# Mutational analysis of a minibinder against ribosomal protein uS8

The target was small ribosomal subunit protein uS8.

Target sequence: MMTDPIADFFTRLRNGMQVRHPSVDMPNSKMKTRIAEILQGEGFIRNFKTKEDNKQGLLRVYLKYHNGSPCVRGIKRVSTPGRRVYVDKDHIPKVLNGLGVAIISTSQGLVTDQICREKGIGGEVVGYIW

Starting minibinder sequence: GLPELERLVRRAKRAMRRRLEAAERVSLEELGRAVSQVRRMVFRVHVAGERVGTEPNRRAVRDFDRFSAEVRMRIRKIDFRKARQ

The predicted pose of the binder on its target:
């Protein structure tokens, strides 16, 4: 049993980029799909695909590199089952002074720190990407 | 409508190009502000595109998303080069 599937997702991404794999595969979930959508929209990954497999589905993330270096410099799991991290609309985190992204779980789903600031909502800090 | 969305997209692209062109001459703090401004422009384009759900509008938003993601990545890579020095 996996206690933190999102931490596992982040670890798989980090490890794949470290060894320069073209893609990584893992069991899917709605949260993982939403995170992949955010990463693609911010330019951190090239693409992703999902595939039905009569279970929770399969997620393939195509990793993105520039001049041989990963576009993602770092990825951090913030709020975990053992230690939740929640912020209100006035304390939305800024990652590397705006170069990075925070993923926030809100009543409207998983969104970025920018969307939280624009809509004036807070939530649980899932992680940082830079 | 589509003409209004296209005008917004053109203005956003021009502003993003200016930020990218200036990025080589600014501090890391200013680079962060530049990316934040690009992300704010993306939000505005998405809101405008969501209000008009036709296929030409959806295509215009998709093309813009590709452009803006590339701009953000290029700005981030400027920072990456500075960190390696």
């Amino acid at each position: 049993m996996m206690t933190d599937p999102i931490a596992d997702f982040f670890t798989r991404l980090r490890n794949g980029m470290q060894v320069r794999h073209p893609s990584v595969d893992m069991p899917n979930s709605k949260m993982k799909t939403r995170i992949a959508e955010i990463l693609q929209g911010e330019g951190f990954i090239r693409n992703f695909k999902t595939k039905e497999d009569n279970k929770q589905g399969l997620l393939r993330v195509y990793l993105k590199y520039h001049n041989g270096s990963p576009c993602v410099r770092g990825i951090k799991r913030v709020s975990t089952p053992g230690r939740r991290v929640y912020v209100d609309k006035d304390h939305i985190p800024k990652v590397l002074n705006g170069l990075g992204v925070a993923i926030i779980s809100t009543s409207q789903g998983l969104v970025t720190d920018q969307i939280c600031r624009e809509k004036g909502i807070g939530g649980e800090v899932v992680g940082y990407i830079w | 409508g589509l003409p209004e969305l296209e005008r917004l997209v053109r203005r956003a692209k021009r502003a993003m190009r200016r930020r990218l062109e200036a990025a080589e001459r600014v501090s890391l703090e200013e680079l962060g502000r530049a990316v934040s401004q690009v992300r704010r422009m993306v939000f505005r384009v998405h809101v405008a595109g969501e209000r008009v759900g036709t296929e030409p509008n959806r295509r215009a938003v998709r093309d813009f998303d590709r452009f803006s993601a590339e701009v953000r990545m290029r700005i981030r890579k400027i920072d990456f080069r500075k960190a390696r020095q």

All structures and binding outcomes described here were predicted computationally, and none was measured.

## 1. Arg72 to Asp

Arg72, in helix 3 of the binder, was mutated to Asp. The arginine lay against target Glu42, formed a salt bridge with it and hydrogen-bonded to the backbone of target Gly41. With Asp72 in place, predicted binding was far weaker than for the starting design, which remained the parent, the best design so far. The mutant could not be placed on the target with confidence. A likely cause was repulsion between the new carboxylate and that of target Glu42.

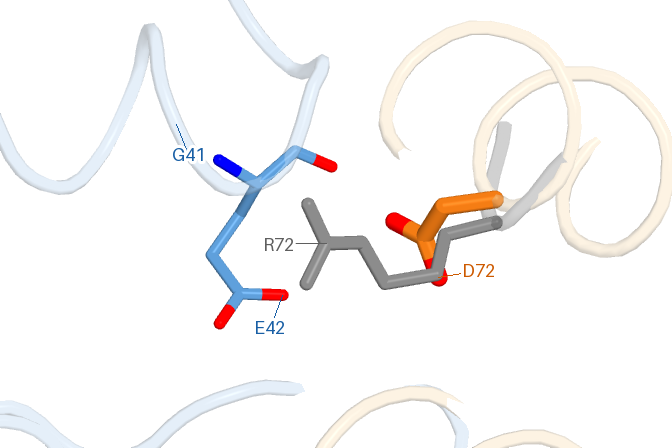
Arg72 to Asp superimposed on the parent's pose, with the old side chain in gray, the new one in orange and target Gly41 and Glu42 in blue. Dashes in these pictures mark polar contacts in a single prediction; a bond that most other predictions lack is treated as absent in the text.

## 2. Arg39 to Tyr

Binder Arg39, in helix 2, was replaced by Tyr. It had formed salt bridges with target Glu42 and Asp113 and rested against target Gln114, close to the like charge of target Arg117. The predicted outcome was a loss of binding, and the parent was kept. No reliable pose emerged, but a neutral ring presumably could not replace a cation shared between two acidic groups.

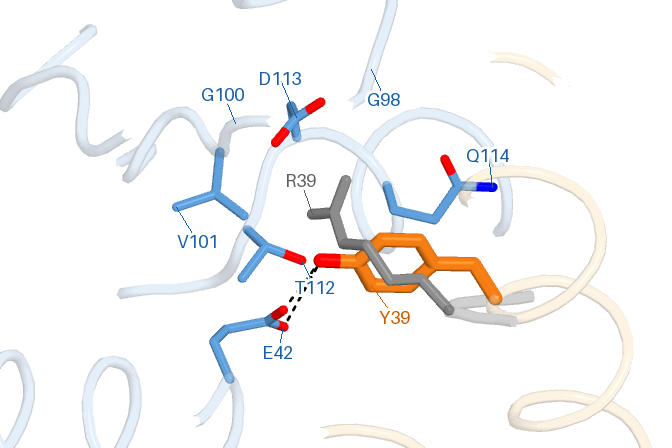
Arg39 to Tyr, with target Glu42, Gly98, Gly100, Val101, Thr112, Asp113 and Gln114.

## 3. Leu31 to Met

Leu31 in the binder's helix 2, which only grazed target Leu99, was changed to Met. With this mutation, the binder was predicted to bind less tightly, so Leu31 stayed. The mutant's position on the target was uncertain, and so marginal a contact did not explain the loss.

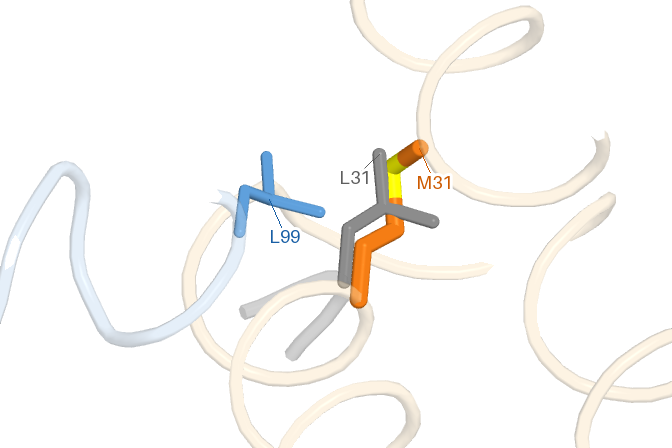
Leu31 to Met, beside target Leu99.

## 4. Arg76 to Ala

Binder Arg76, in helix 3, was shortened to Ala. On the target, the arginine hydrogen-bonded to the backbones of Glu42 and Leu99, paired with the charge of Glu42 and lay against Phe44 and Leu99. The Ala76 mutant showed greatly reduced binding in the prediction and was set aside. It had no dependable pose. A methyl group can supply neither hydrogen bonds nor charge, so the mutation probably removed a link between two separate segments of the target chain.

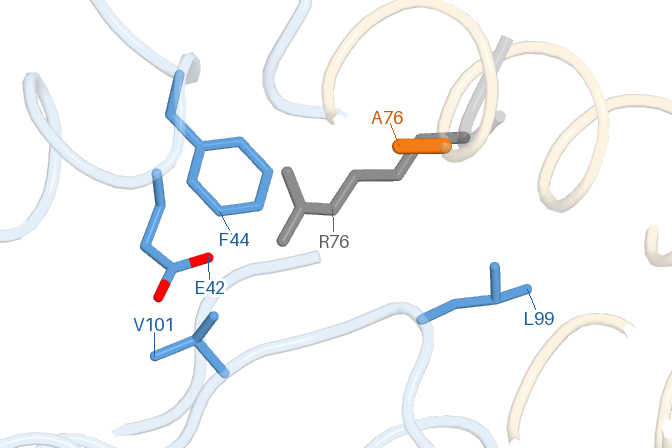
Arg76 to Ala superimposed on the parent's pose, with target Glu42, Phe44, Leu99 and Val101.

## 5. Phe80 to Leu

Phe80 in the binder's helix 3, whose ring rested on target Ser69 and Arg73, was mutated to Leu. Incorporating Leu80 was predicted to reduce affinity sharply, and the parent was retained. Although the complex could not be modelled reliably, the result suggested that hydrophobicity alone was insufficient here. A flat aromatic face can lie along an arginine in a way that a branched aliphatic group cannot.

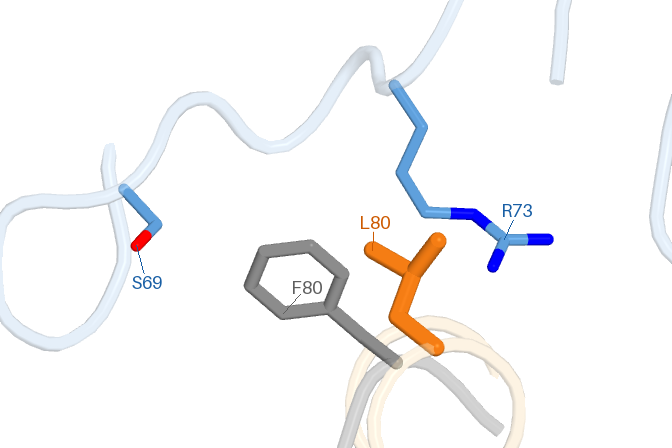
Phe80 to Leu superimposed on the parent's pose, with target Ser69 and Arg73.

## 6. Arg40 to Glu

Binder Arg40, in helix 2, formed a salt bridge with target Glu118 and was changed to Glu. With Glu40 in place, computed binding was far weaker than for the parent, and the mutation was dropped. No trustworthy pose was obtained. The charge reversal probably turned an attraction to target Glu118 into a repulsion.

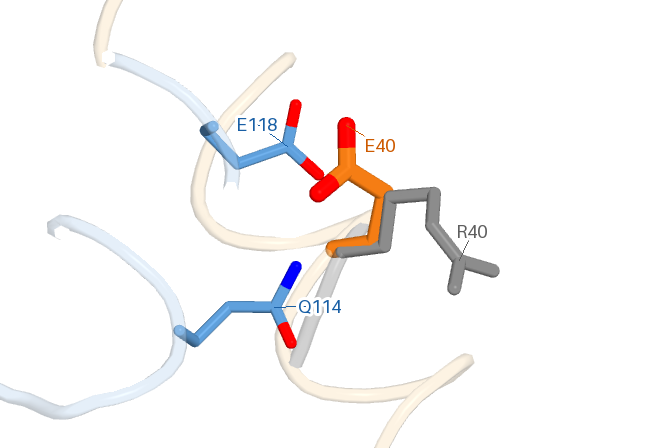
Arg40 to Glu superimposed on the parent's pose, with target Gln114 and Glu118.

## 7. Asp79 to Ala

Asp79 in the binder's helix 3 was replaced by Ala. The aspartate formed a salt bridge with target Arg73 and touched target Leu99. The predicted outcome was a large gain in binding, and this mutant became the parent.

Ala79 kept the contact with target Leu99, while binder Phe80 gained contacts with target Leu96 and Trp130. Binder Val35 lost its contacts with target Gly98 and Leu99, and binder Arg84 came near the like charge of target Arg73. Stripping water from a carboxylate beside a hydrophobic patch may have cost more than the salt bridge returned. Alanine's greater helix propensity could also have helped.

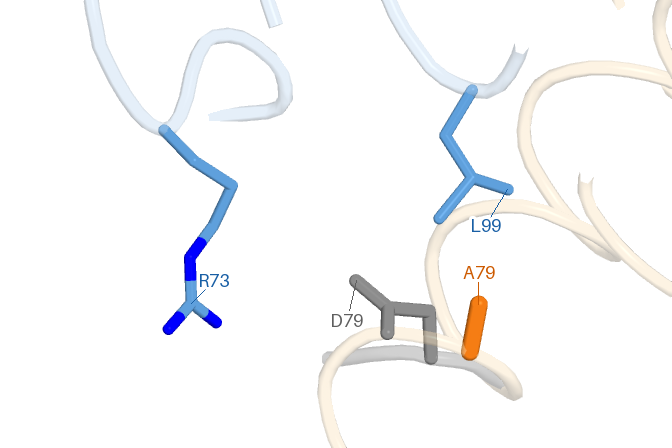
Asp79 to Ala, with target Arg73 and Leu99.

## 8. Ser36 to Gln

Binder Ser36, in helix 2, made only glancing contact with target Gly98 and Gln114 and was mutated to Gln. With this change, the modelled binder appeared to bind about as tightly as the parent, which was kept. Gln36 settled against target Gly98, but contact between a flexible polar side chain and a loop glycine apparently added little.

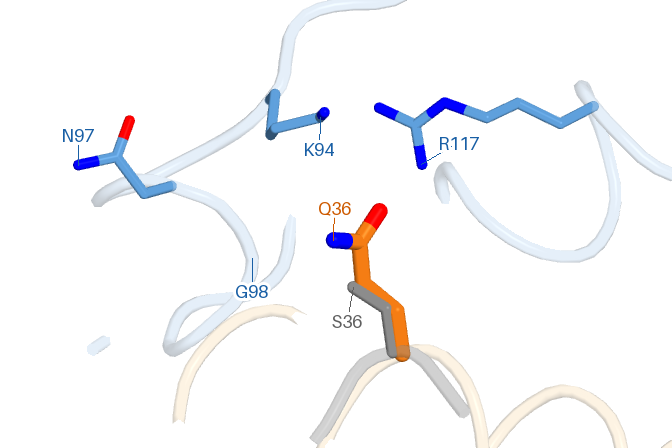
Ser36 to Gln, with target Lys94, Asn97, Gly98 and Arg117.

## 9. Gly32 to Leu

Gly32 in the binder's helix 2, which lay just within reach of target loop residues Asn97, Gly98 and Leu99, was changed to Leu. The Leu32 mutant showed much poorer predicted binding and was not carried forward. The leucine contacted target Asn97 and Leu99, but binder Arg39 no longer packed against target Glu42. Added bulk so near the loop may have disturbed the seating of helix 2, outweighing the new contacts.

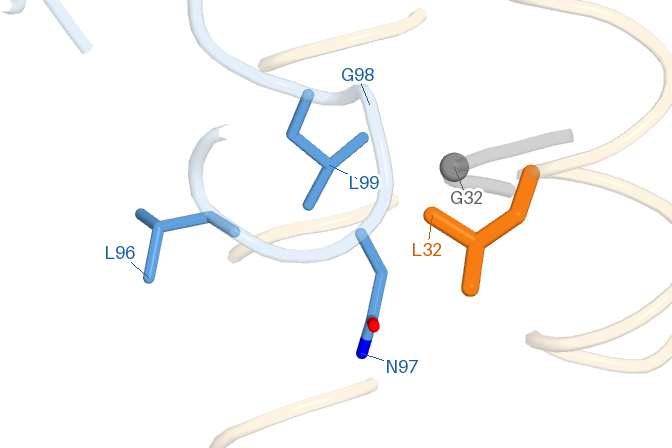
Gly32 to Leu, with target Leu96, Asn97, Gly98 and Leu99.

## 10. Phe80 to Tyr

Binder Phe80, which now lay against target Arg73, Leu96 and Trp130, was mutated to Tyr. Incorporating Tyr80 was predicted to leave affinity essentially unaltered, and Phe80 stayed. Of those target residues, the tyrosine retained only Arg73. Set beside the loss with leucine in the earlier parent, this tolerance suggested that the aromatic ring was the important feature.

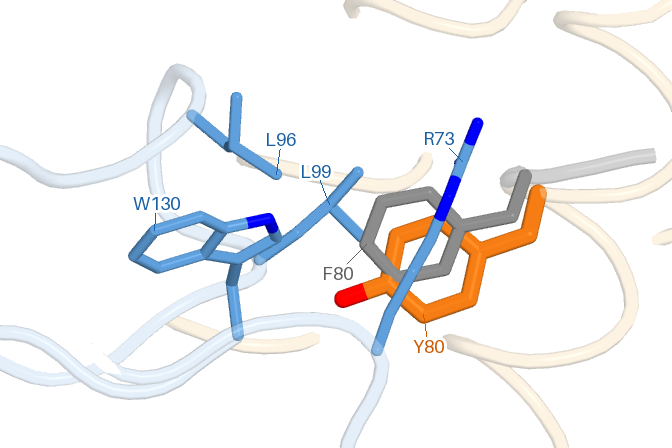
Phe80 to Tyr, with target Arg73, Leu96, Leu99 and Trp130.

## 11. Met73 to Val

Met73 in the binder's helix 3 touched target Gly43, Phe44 and Cys71 and was replaced by Val. With Val73 in place, predicted binding was about the same as for the parent, which was retained. The shorter side chain reached only target Gly43. Binder Val35 regained target Gly98 and Leu99, whereas binder Arg76 lost its packing against target Leu99, so the gains and losses may have balanced.

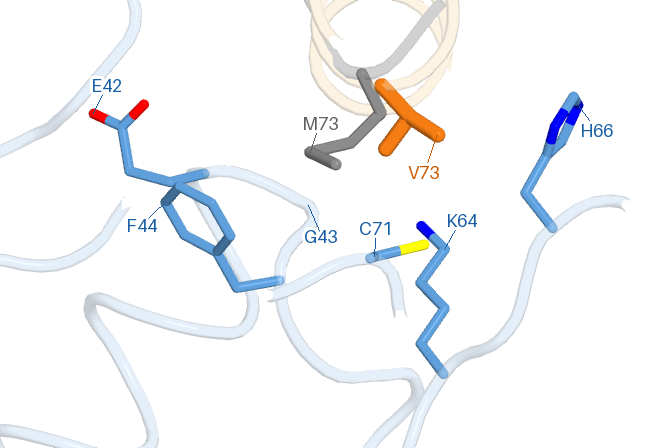
Met73 to Val, with target Glu42, Gly43, Phe44, Lys64, His66 and Cys71.

## 12. Lys77 to Ala

Binder Lys77, in helix 3, rested against target His66 and was mutated to Ala. The computed outcome was a gain in binding, and the mutant, carrying Ala77 and Ala79, became the parent.

Ala77 only brushed target His66 and Arg73. Binder Val35 gained contact with target Gly98 and binder Arg39 with target Val101, while binder Met73 exchanged target Phe44 for Lys64. Binder Arg84 was no longer close to target Arg73. Removing a long cationic side chain near target Lys64 and Arg73 plausibly eased repulsion and let the helices settle.

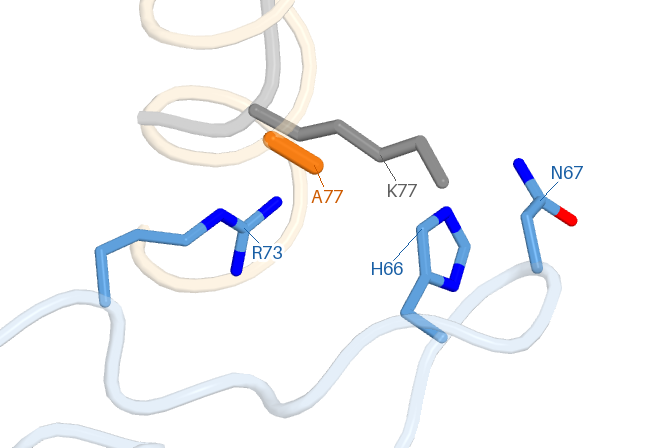
Lys77 to Ala, with target His66, Asn67 and Arg73.

## 13. Phe43 to Ile

Phe43 in the binder's helix 2, which lay on Ile115 and Glu118 of a target helix, was changed to Ile. With Ile43, the binder was expected to bind about as tightly, and the parent stood. The isoleucine contacted target Gln114 and Ile115, and binder Arg39 gained a hydrogen bond to the backbone of target Gly100. An aliphatic group therefore seemed sufficient to cover target Ile115.

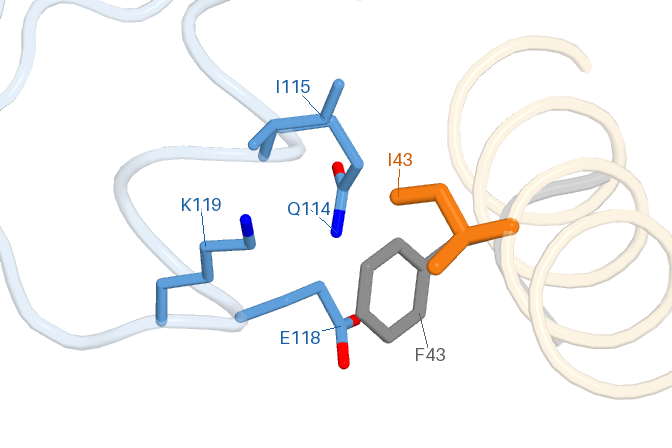
Phe43 to Ile, with target Gln114, Ile115, Glu118 and Lys119.

## 14. Phe80 to Trp

Binder Phe80, still in contact with target Arg73, Leu96 and Trp130, was replaced by Trp. The Trp80 mutant showed essentially unchanged predicted binding and was not adopted. The indole kept these partners and added target Leu99. Binder Arg39 gained hydrogen bonds to the backbones of target Gly98 and Gly100, but lost its contact with target Val101, its salt bridge with target Asp113 and its proximity to target Arg117. An aromatic ring again appeared to suffice, with no net benefit from greater size.

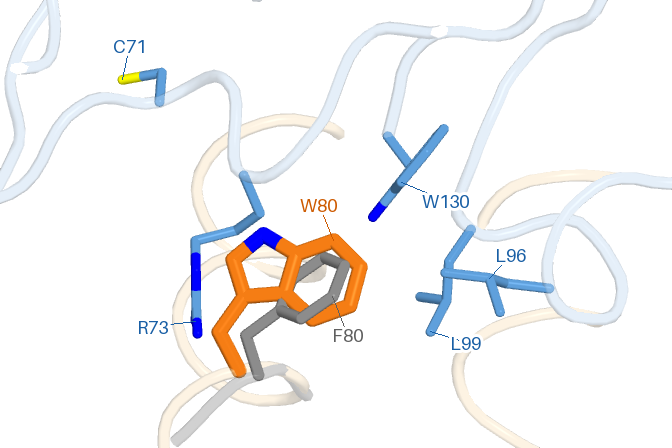
Phe80 to Trp, with target Cys71, Arg73, Leu96, Leu99 and Trp130.

## 15. Val35 to Leu

Val35 in the binder's helix 2 touched target Gly98 and Leu99 and was mutated to Leu. Incorporating Leu35 had little effect on computed affinity, so the parent was kept. The leucine retained only target Leu99. Binder Arg39 hydrogen-bonded to the backbone of target Gly98 and drew away from target Val101, Asp113 and Arg117, while binder Phe43 reached target Lys119 and binder Ala69 reached target Gly41. These rearrangements probably offset one another.

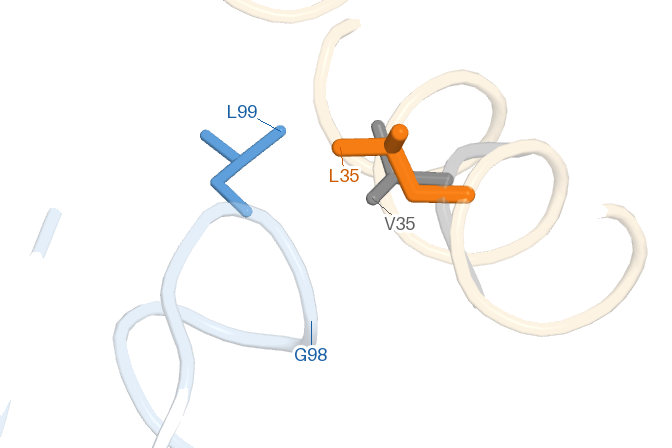
Val35 to Leu, with target Gly98 and Leu99.

## 16. Ala69 to Gln

Binder Ala69, in helix 3, skimmed the target from Gln40 to Gly43 and was changed to Gln. With Gln69 in place, modelled binding was about the same as for the parent, and Ala69 stayed. The glutamine lay against target Gly41 and Gly43. This gain may have been cancelled elsewhere, as binder Glu70 lost its salt bridge with target Lys64, and binder Arg39 and Met73 lost contact with target Val101 and Gly43, respectively.

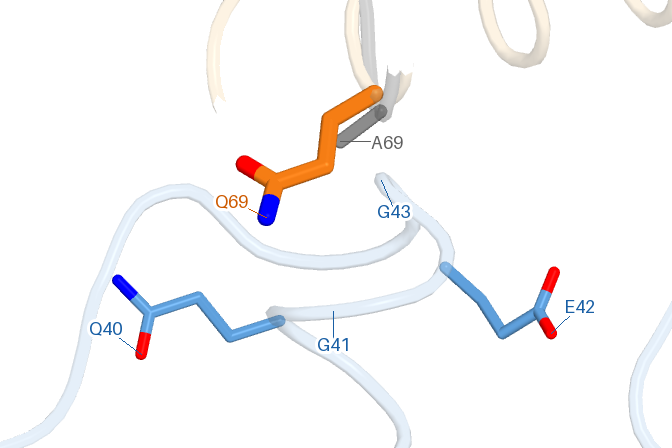
Ala69 to Gln, with target Gln40, Gly41, Glu42 and Gly43.

## 17. Arg72 to Leu

Binder Arg72 was mutated to Leu. The arginine still lay against target Glu42, paired with its charge and hydrogen-bonded to the backbone of target Gly41. The predicted outcome was a gain in binding, and this mutant became the parent.

Leu72 rested on target Glu42 without either polar interaction, and binder Val35 and Arg39 lost contact with target Gly98 and Val101, respectively. The contacts alone did not explain the gain. Because binder Arg39 and Arg76 already paired with target Glu42, another cation may have been redundant. The earlier loss with aspartate would then have reflected the added negative charge more than the missing salt bridge.

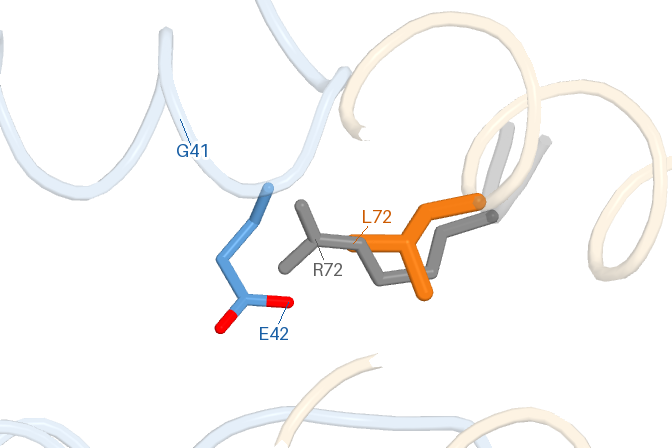
Arg72 to Leu, with target Gly41 and Glu42.

## 18. Glu29 to Arg

Glu29 in the binder's helix 2 was replaced by Arg. It had contacted target Asn97 in the starting design but had no consistent partner in the parent. With Arg29, the binder was predicted to bind about as tightly, and the parent was retained. The arginine also made no lasting contact with the target, which probably explained the tolerance of charge reversal.

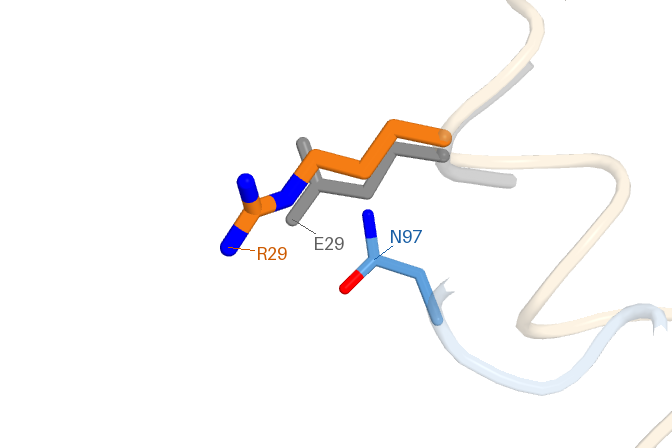
Glu29 to Arg, with target Asn97.

## The best design and the preferences of uS8

The best design combined Asp79 to Ala, Lys77 to Ala and Arg72 to Leu, all in helix 3. Its interface was modelled with confidence, and its predicted binding was far stronger than that of the starting design.

Final sequence: GLPELERLVRRAKRAMRRRLEAAERVSLEELGRAVSQVRRMVFRVHVAGERVGTEPNRRAVRDFDRFSAEVLMRIRAIAFRKARQ

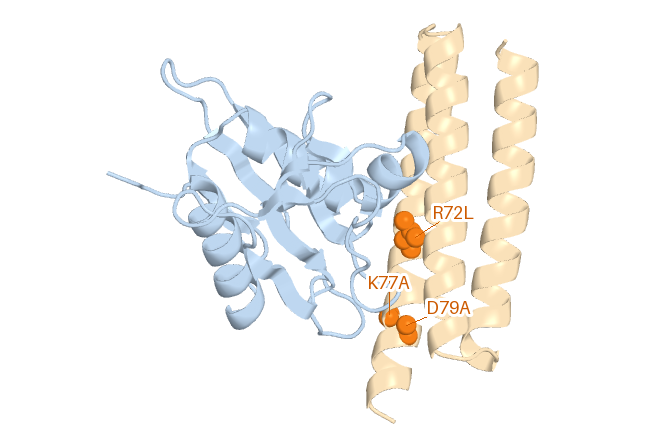
The whole final complex, with the target in pale blue, the binder in pale orange and the side chains that differ from the start as orange spheres.

The predictions favored arginine at binder positions 39, 40 and 76, facing the target's acidic Glu42, Asp113 and Glu118, with binder Arg76 also hydrogen-bonding to the target backbone. They favored an aromatic ring at binder position 80, where Phe lay against target Arg73, Leu96 and Trp130, and where Tyr and Trp served about equally well. Alanine was preferred to the original charged residues at binder positions 77 and 79, and leucine to arginine at 72. Binder positions 35, 43 and 73 supplied further packing, and each accepted the other hydrophobic side chain tried.

The predictions argued against acidic residues at binder positions 40, 72 and 79, against bulk at 32, against methionine at 31, and against giving up binder Arg39, Arg76 or the ring at 80. Additional contacts did not by themselves improve predicted binding, and the value of a salt bridge appeared to depend on its surroundings. Overall, the predictions favored a few well-placed arginines facing the target's acidic groups, with uncharged side chains beside its hydrophobic Leu96, Leu99 and Trp130.